# Side-chain swaps in a minibinder for a DUF433 protein

The target is a DUF433 domain-containing protein from Microbispora.

Target sequence: MDFDRITAELDKLEGRPTIRSLRITVETVVRLVAAGWTFDDIVSDYPDLERADIKQALEYAAASTNVHYYRLRETA

Starting binder: SELSEEIILLYIYLLELNDRFLNNDDGGGAEEIEEELEEAEEELEELAAEESEEVQEEVSSAVAHFRRRRAAKRS

Computed backbone of the complex, before any changes:
């Protein structure tokens, strides 16, 4: 796996991907960026996060369409 | 709502460009970076136009926020 900062444990958070061992999900990071938050904004509220974590979370989300946090359209 | 893969990839691009703009580590080229940001934001809004009204509003708000951060940096 090329995503060494992303953890998905089936026994935790129902297998939702998180940043390393933090309780911060990829979904949370993507939602913040979609709201227009910058690296500095996110790190200010989540000081354990690094810029590389945020970038990798977004890259993971883009590579995986099975992330449930951004359902923009109902199924046809 | 679920964002498309293309929109997420553009957010990644915008996030990196905004970071470069705010830090301006190249020493010169802020105008070039700003042009790229404007082009990417226009593309993002264009992709959103094919989505729901909810996505369009979310994207419009994010773009406005990115632009505000750039304006604050220049002032």
């Amino acid at each position: 796996m090329d995503f060494d900062r992303i953890t998905a444990e089936l026994d935790k958070l129902e297998g939702r991907p998180t940043i390393r061992s933090l309780r911060i999900t990829v979904e949370t990071v993507v939602r913040l960026v979609a709201a227009g938050w910058t690296f500095d904004d996110i790190v200010s509220d989540y000081p354990d996060l690094e810029r590389a974590d945020i970038k990798q979370a977004l890259e993971y989300a883009a590579a995986s369409t099975n992330v449930h946090y951004y359902r923009l359209r109902e199924t046809a | 709502s679920e964002l498309s893969e293309e929109i997420i990839l553009l957010y990644i691009y915008l996030l990196e460009l905004n970071d470069r703009f705010l830090n301006n580590d190249d020493g010169g080229g802020a105008e070039e970076i700003e042009e790229e940001l404007e082009e990417a934001e226009e593309e993002l809004e264009e992709l959103a136009a094919e989505e729901s009204e909810e996505v369009q509003e979310e994207v419009s708000s994010a773009v406005a926020h990115f632009r505000r951060r750039r304006a604050a940096k220049r002032s």

All structures, and all gains or losses in binding, are computed rather than measured.

## Design 1: E16→I and R68→S

The starting binder is the first reference. Its E16, in helix 1, forms a salt bridge with target K55, while its R68, in helix 3, has no lasting target contact. Together, E16→I and R68→S are expected to weaken the complex. No reliable binding pose emerges. Losing the charge pair is a plausible cause, though neither swap is tested alone.

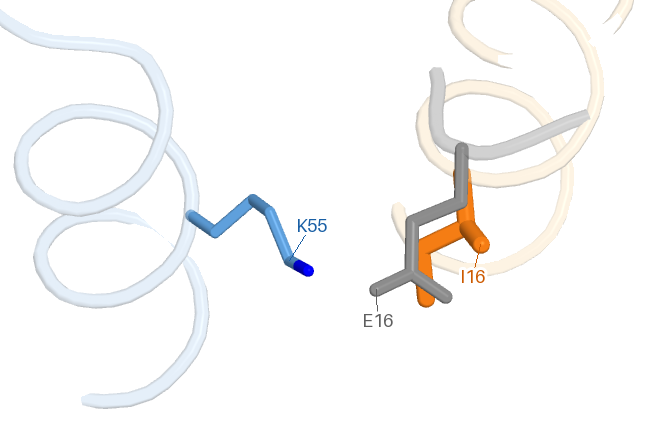
Overlay of E16→I near target K55, with the old side chain gray, the new one orange and target residues blue. Here and below, any dashes link polar atoms that lie close in one sampled model; the discussion ignores those that don't recur across predictions.

## Design 2: E5→L

Binder E5, early in helix 1, rests against target A62. E5→L leaves a weaker predicted binder. The variant cannot be placed with confidence, so contacts offer no explanation; branched leucine may simply fit poorly here.

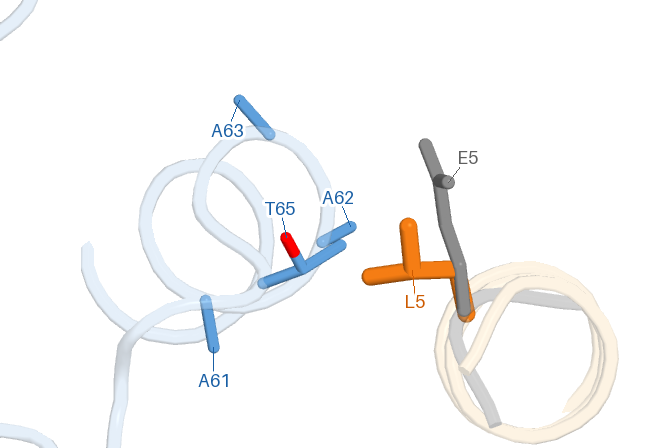
Overlay of E5→L near target A61, A62, A63 and T65.

## Design 3: L9→Y and L15→M

In binder helix 1, L9 touches target A62, and L15 sits against target V33, T38 and F39. In silico, L9→Y with L15→M should lower affinity. The pose becomes uncertain. A bulky ring or a more flexible chain could disturb the packing that leucine provides, but their effects cannot be separated.

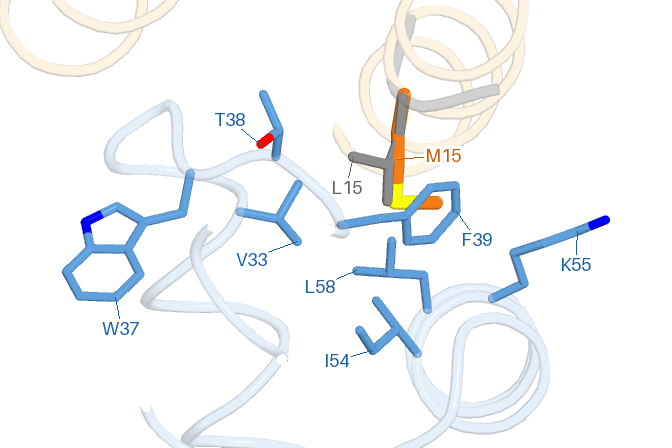
Overlay of L15→M near target V33, T38 and F39.

## Design 4: R69→K

Binder R69, in helix 3, makes a salt bridge with target D41. The R69→K variant is predicted to engage the target more strongly than the reference does, and takes its place. Lysine keeps the bridge, and binder E16 gains contact with target F39. The smaller charged group may let the helices settle more favorably.

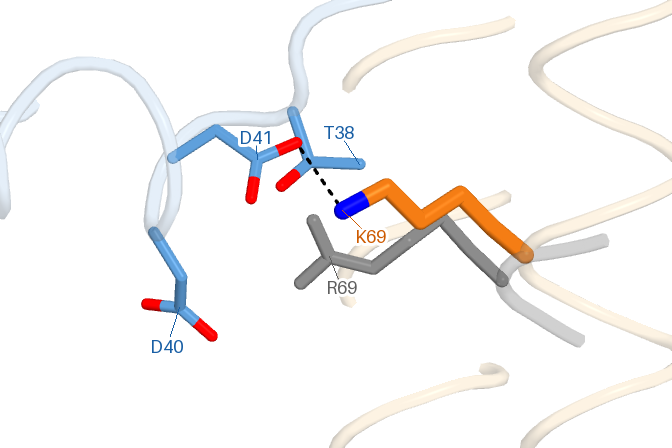
R69→K beside target T38, D40 and D41.

## Design 5: E16→F

Binder E16 now touches target F39 while pairing with target K55. With E16→F applied, predicted binding is greatly reduced. No dependable pose is found. Phenylalanine, like isoleucine earlier, cannot complement the lysine's charge, which suggests that the salt bridge matters more here than added hydrophobic surface.

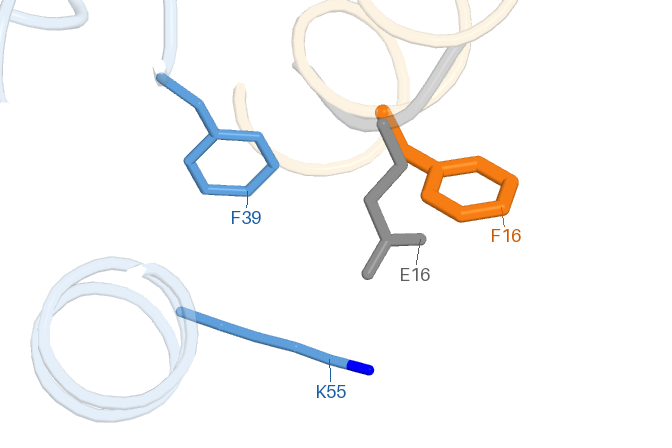
Overlay of E16→F near target F39 and K55.

## Design 6: F66→Y

Binder F66, in helix 3, lies against G36 in a target loop. For F66→Y, the model expects binding to hold at about the same level, and the reference stands. Tyrosine covers the same glycine, and its hydroxyl apparently adds nothing useful.

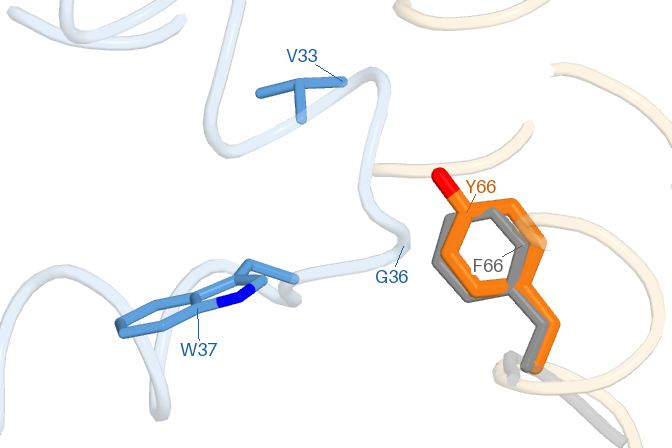
F66→Y beside target V33, G36 and W37.

## Design 7: F66→W

The binder's F66 ring on target G36 now gives way to a larger indole. F66→W is expected to strengthen the complex, and joins K69 in the reference.

Tryptophan keeps the packing and adds a hydrogen bond to the backbone of target G36. Glycine leaves its backbone accessible, so a flat ring carrying a well-placed NH donor probably suits it. Elsewhere, binder Y11 gains a hydrogen bond to the backbone of target A34, and binder L15 gains contact with target V33.

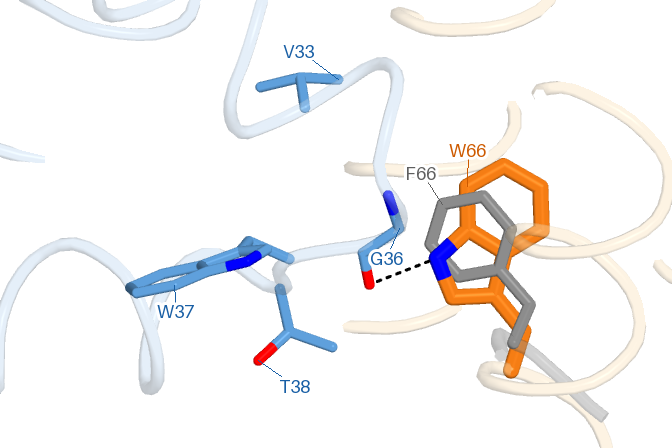
F66→W beside target V33, G36, W37 and T38.

## Design 8: L9→Q and H65→N

Binder L9 meets target A62, and binder H65, in helix 3, leans on target G36. L9→Q with H65→N leaves a binder predicted to be about equally good, and neither swap is kept. Glutamine only grazes target A62, while asparagine touches target G36 and hydrogen-bonds to its backbone. A small loss and a small gain may cancel.

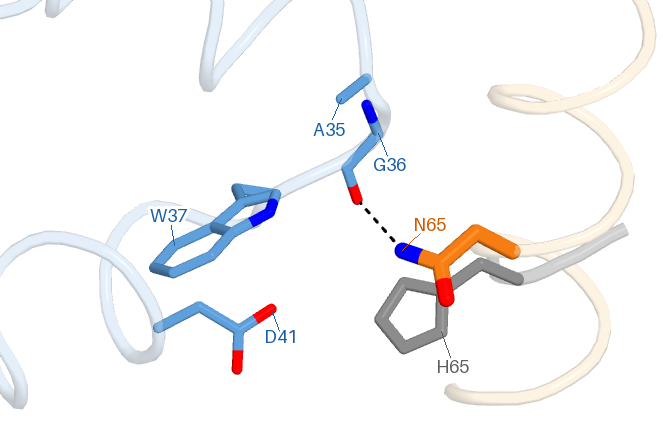
H65→N beside target A35, G36, W37 and D41.

## Design 9: I8→L and H65→R

Binder I8, in helix 1, contacts target L58, A61 and A62, and binder H65 contacts target G36. In silico, I8→L with H65→R should raise affinity. Both swaps enter the reference.

Leucine retains target A61 and A62 but loses L58. Arginine lies along target G36 and W37, hydrogen-bonds to the glycine's backbone and forms a salt bridge with target D41. Its reach and charge offer an attractive explanation, although the gain can be assigned only to the pair.

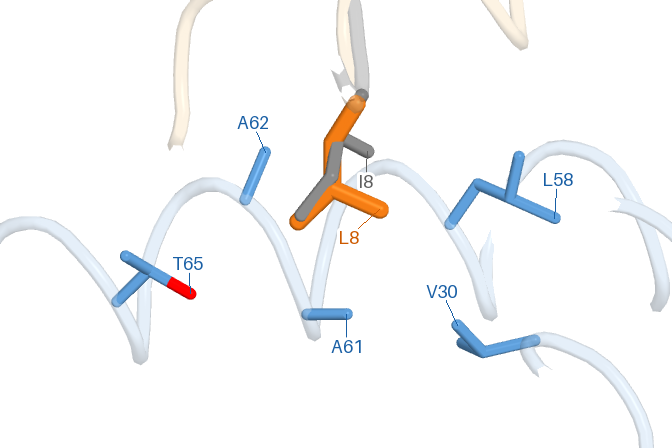
I8→L beside target L58, A61 and A62.

## Design 10: L3→F

Binder L3, in the loop before helix 1, brushes target V30, A34 and T65. The L3→F variant is predicted to engage the target far less strongly than the reference does. The binder adopts another pose, with its F3 only skimming target K55. Perhaps the ring cannot be accommodated among its present neighbors.

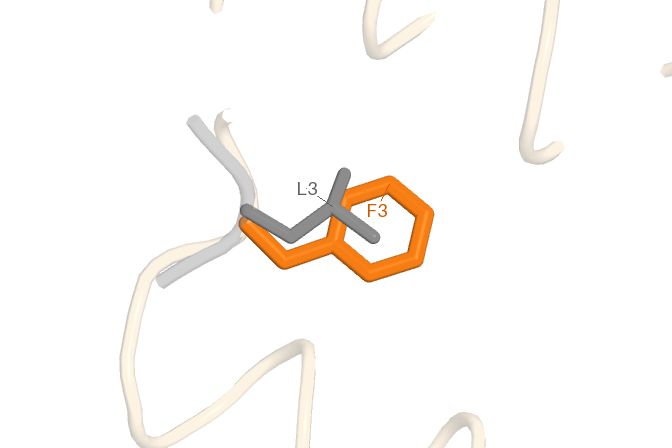
Overlay of L3→F in the binder.

## Design 11: E58→P and R65→D

Binder E58, in helix 3, touches target A34 and hydrogen-bonds to the backbone of target A35. Binder R65 engages target G36, W37 and D41. With E58→P and R65→D applied, modelled binding is sharply reduced.

In the altered pose, proline meets target L72 and aspartate scarcely reaches target H68. Both are suspect: proline tends to disrupt helices, and aspartate would repel target D41 in the former pose.

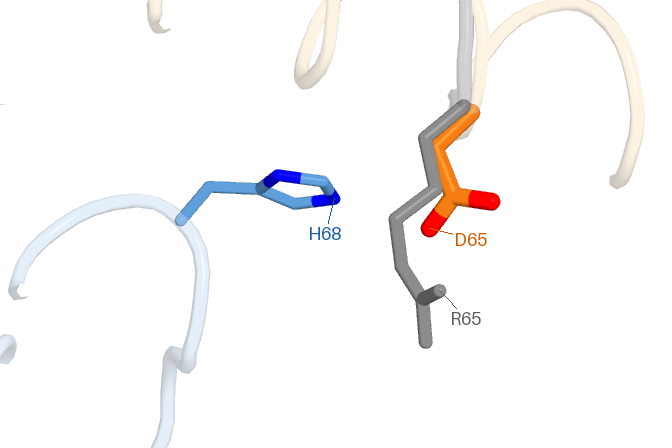
Overlay of R65→D near target H68.

## Design 12: A62→S

The binder's own A62, in helix 3, lightly touches target A34, A35 and G36. For A62→S, the model expects binding to fall. Serine adds hydrogen bonds to the backbone of target A34 and G36, so the contacts do not explain the decline. Stripping water from the hydroxyl may cost more than those bonds return.

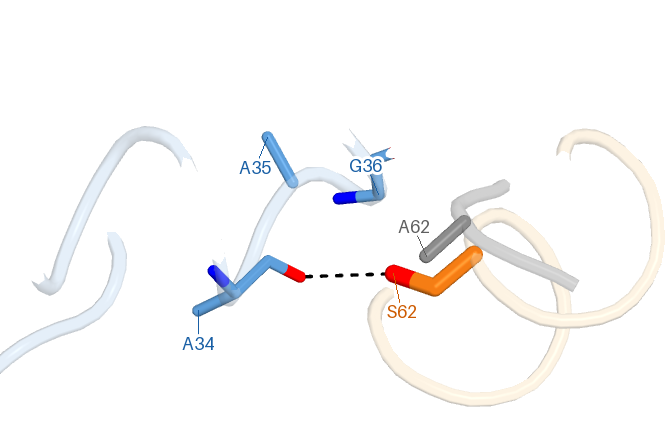
Binder A62→S beside target A34, A35 and G36.

## Design 13: E5→A

Binder E5, resting on target A62, is shortened to alanine. E5→A is expected to leave the complex about as stable, and is not retained. Alanine still touches target A62, and its backbone hydrogen-bonds to target T65. The charge seems dispensable, so leucine's earlier difficulty more likely reflects its shape.

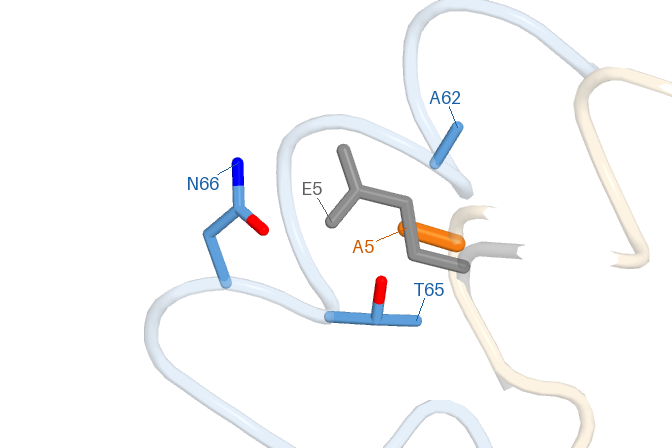
E5→A beside target A62, T65 and N66.

## Design 14: E58→R and R65→F

Binder E58 contacts target A34 and A35, while binder R65 links target G36, W37 and D41. E58→R with R65→F leaves a weaker binder in the prediction. The pose changes: the new arginine pairs with target E59, and phenylalanine makes glancing contact with target T65. Removing one salt bridge and offering another may draw the binder out of position.

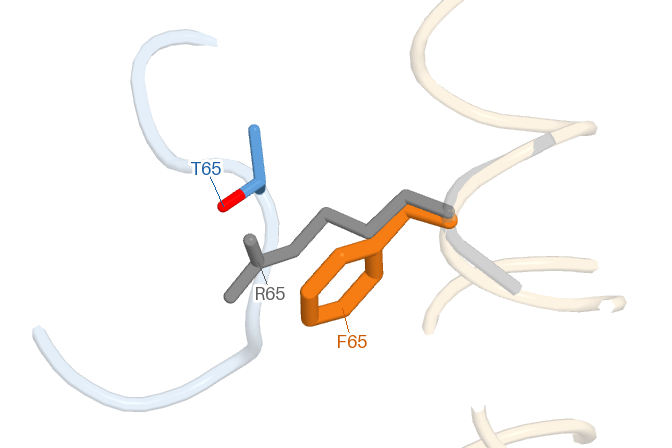
Overlay of R65→F near target T65.

## Design 15: E2→L and E5→R

Binder E2, in the opening loop, just reaches target H68, and binder E5 touches target A62. In silico, E2→L with E5→R should lower affinity substantially.

Leucine grazes target R31, arginine finds no stable partner, and binder N23 loses its hydrogen bond to target D40. Arginine may be too bulky for position 5, but the loop swap could also be responsible.

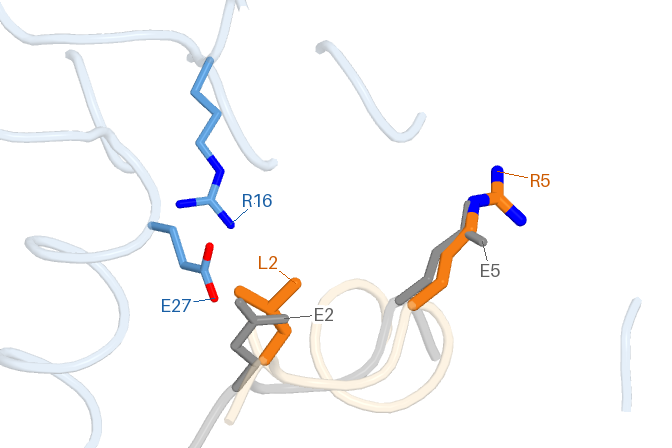
Overlay of E2→L and E5→R with target R16 and E27.

## Design 16: L3→F and Y11→F

Binder L3 lightly contacts target V30, A34 and T65. Binder Y11, in helix 1, covers target V33 and A34 and hydrogen-bonds to the latter's backbone. The variant with L3→F and Y11→F is predicted to engage the target more strongly, and becomes the reference.

Binder F3 now settles on target V30 and A34, while binder F11 keeps tyrosine's packing without the hydrogen bond. Binder E58 loses its contacts with target A34 and A35. Since L3→F alone fares so poorly in the same background, removing the hydroxyl appears to let both rings share this hydrophobic patch. Y11→F is not tested alone.

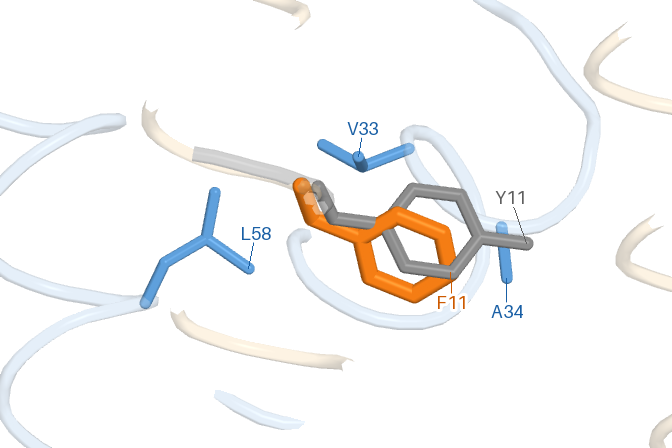
Y11→F beside target V33, A34 and L58.

## What the target wants from a binder

Design 16 is the best overall, with far better predicted binding than the start. It carries L3→F, I8→L, Y11→F, H65→R, F66→W and R69→K.

Final binder: SEFSEEILLLFIYLLELNDRFLNNDDGGGAEEIEEELEEAEEELEELAAEESEEVQEEVSSAVARWRRKRAAKRS

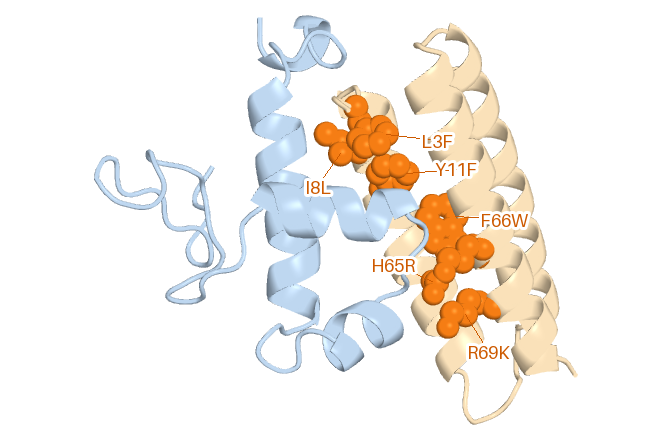
The final complex, with the target pale blue, the binder pale orange and side chains that differ from the start as orange spheres.

The predictions favor a hydrophobic face along binder helix 1 and the preceding loop. Binder F3 and F11, introduced together, cover target V30, V33 and A34. Aliphatic residues at binder positions 8, 9 and 12 meet the target helix bearing L58 and A62, while binder L15 reaches target F39. Beside this face, acidic binder E16 and D19 pair with target K55 and R51, respectively.

On helix 3, the predictions favor tryptophan at 66 and arginine at 65, both hydrogen-bonding to the backbone of target G36. That arginine and a lysine at 69 complement target D41.

They disfavor hydrophobic replacements at binder position 16, leucine at 5, serine at 62, and phenylalanine at 3 while tyrosine remains at 11. Paired swaps also caution against replacing binder E58 and R65 together, combining L9→Y with L15→M, or combining E2→L with E5→R.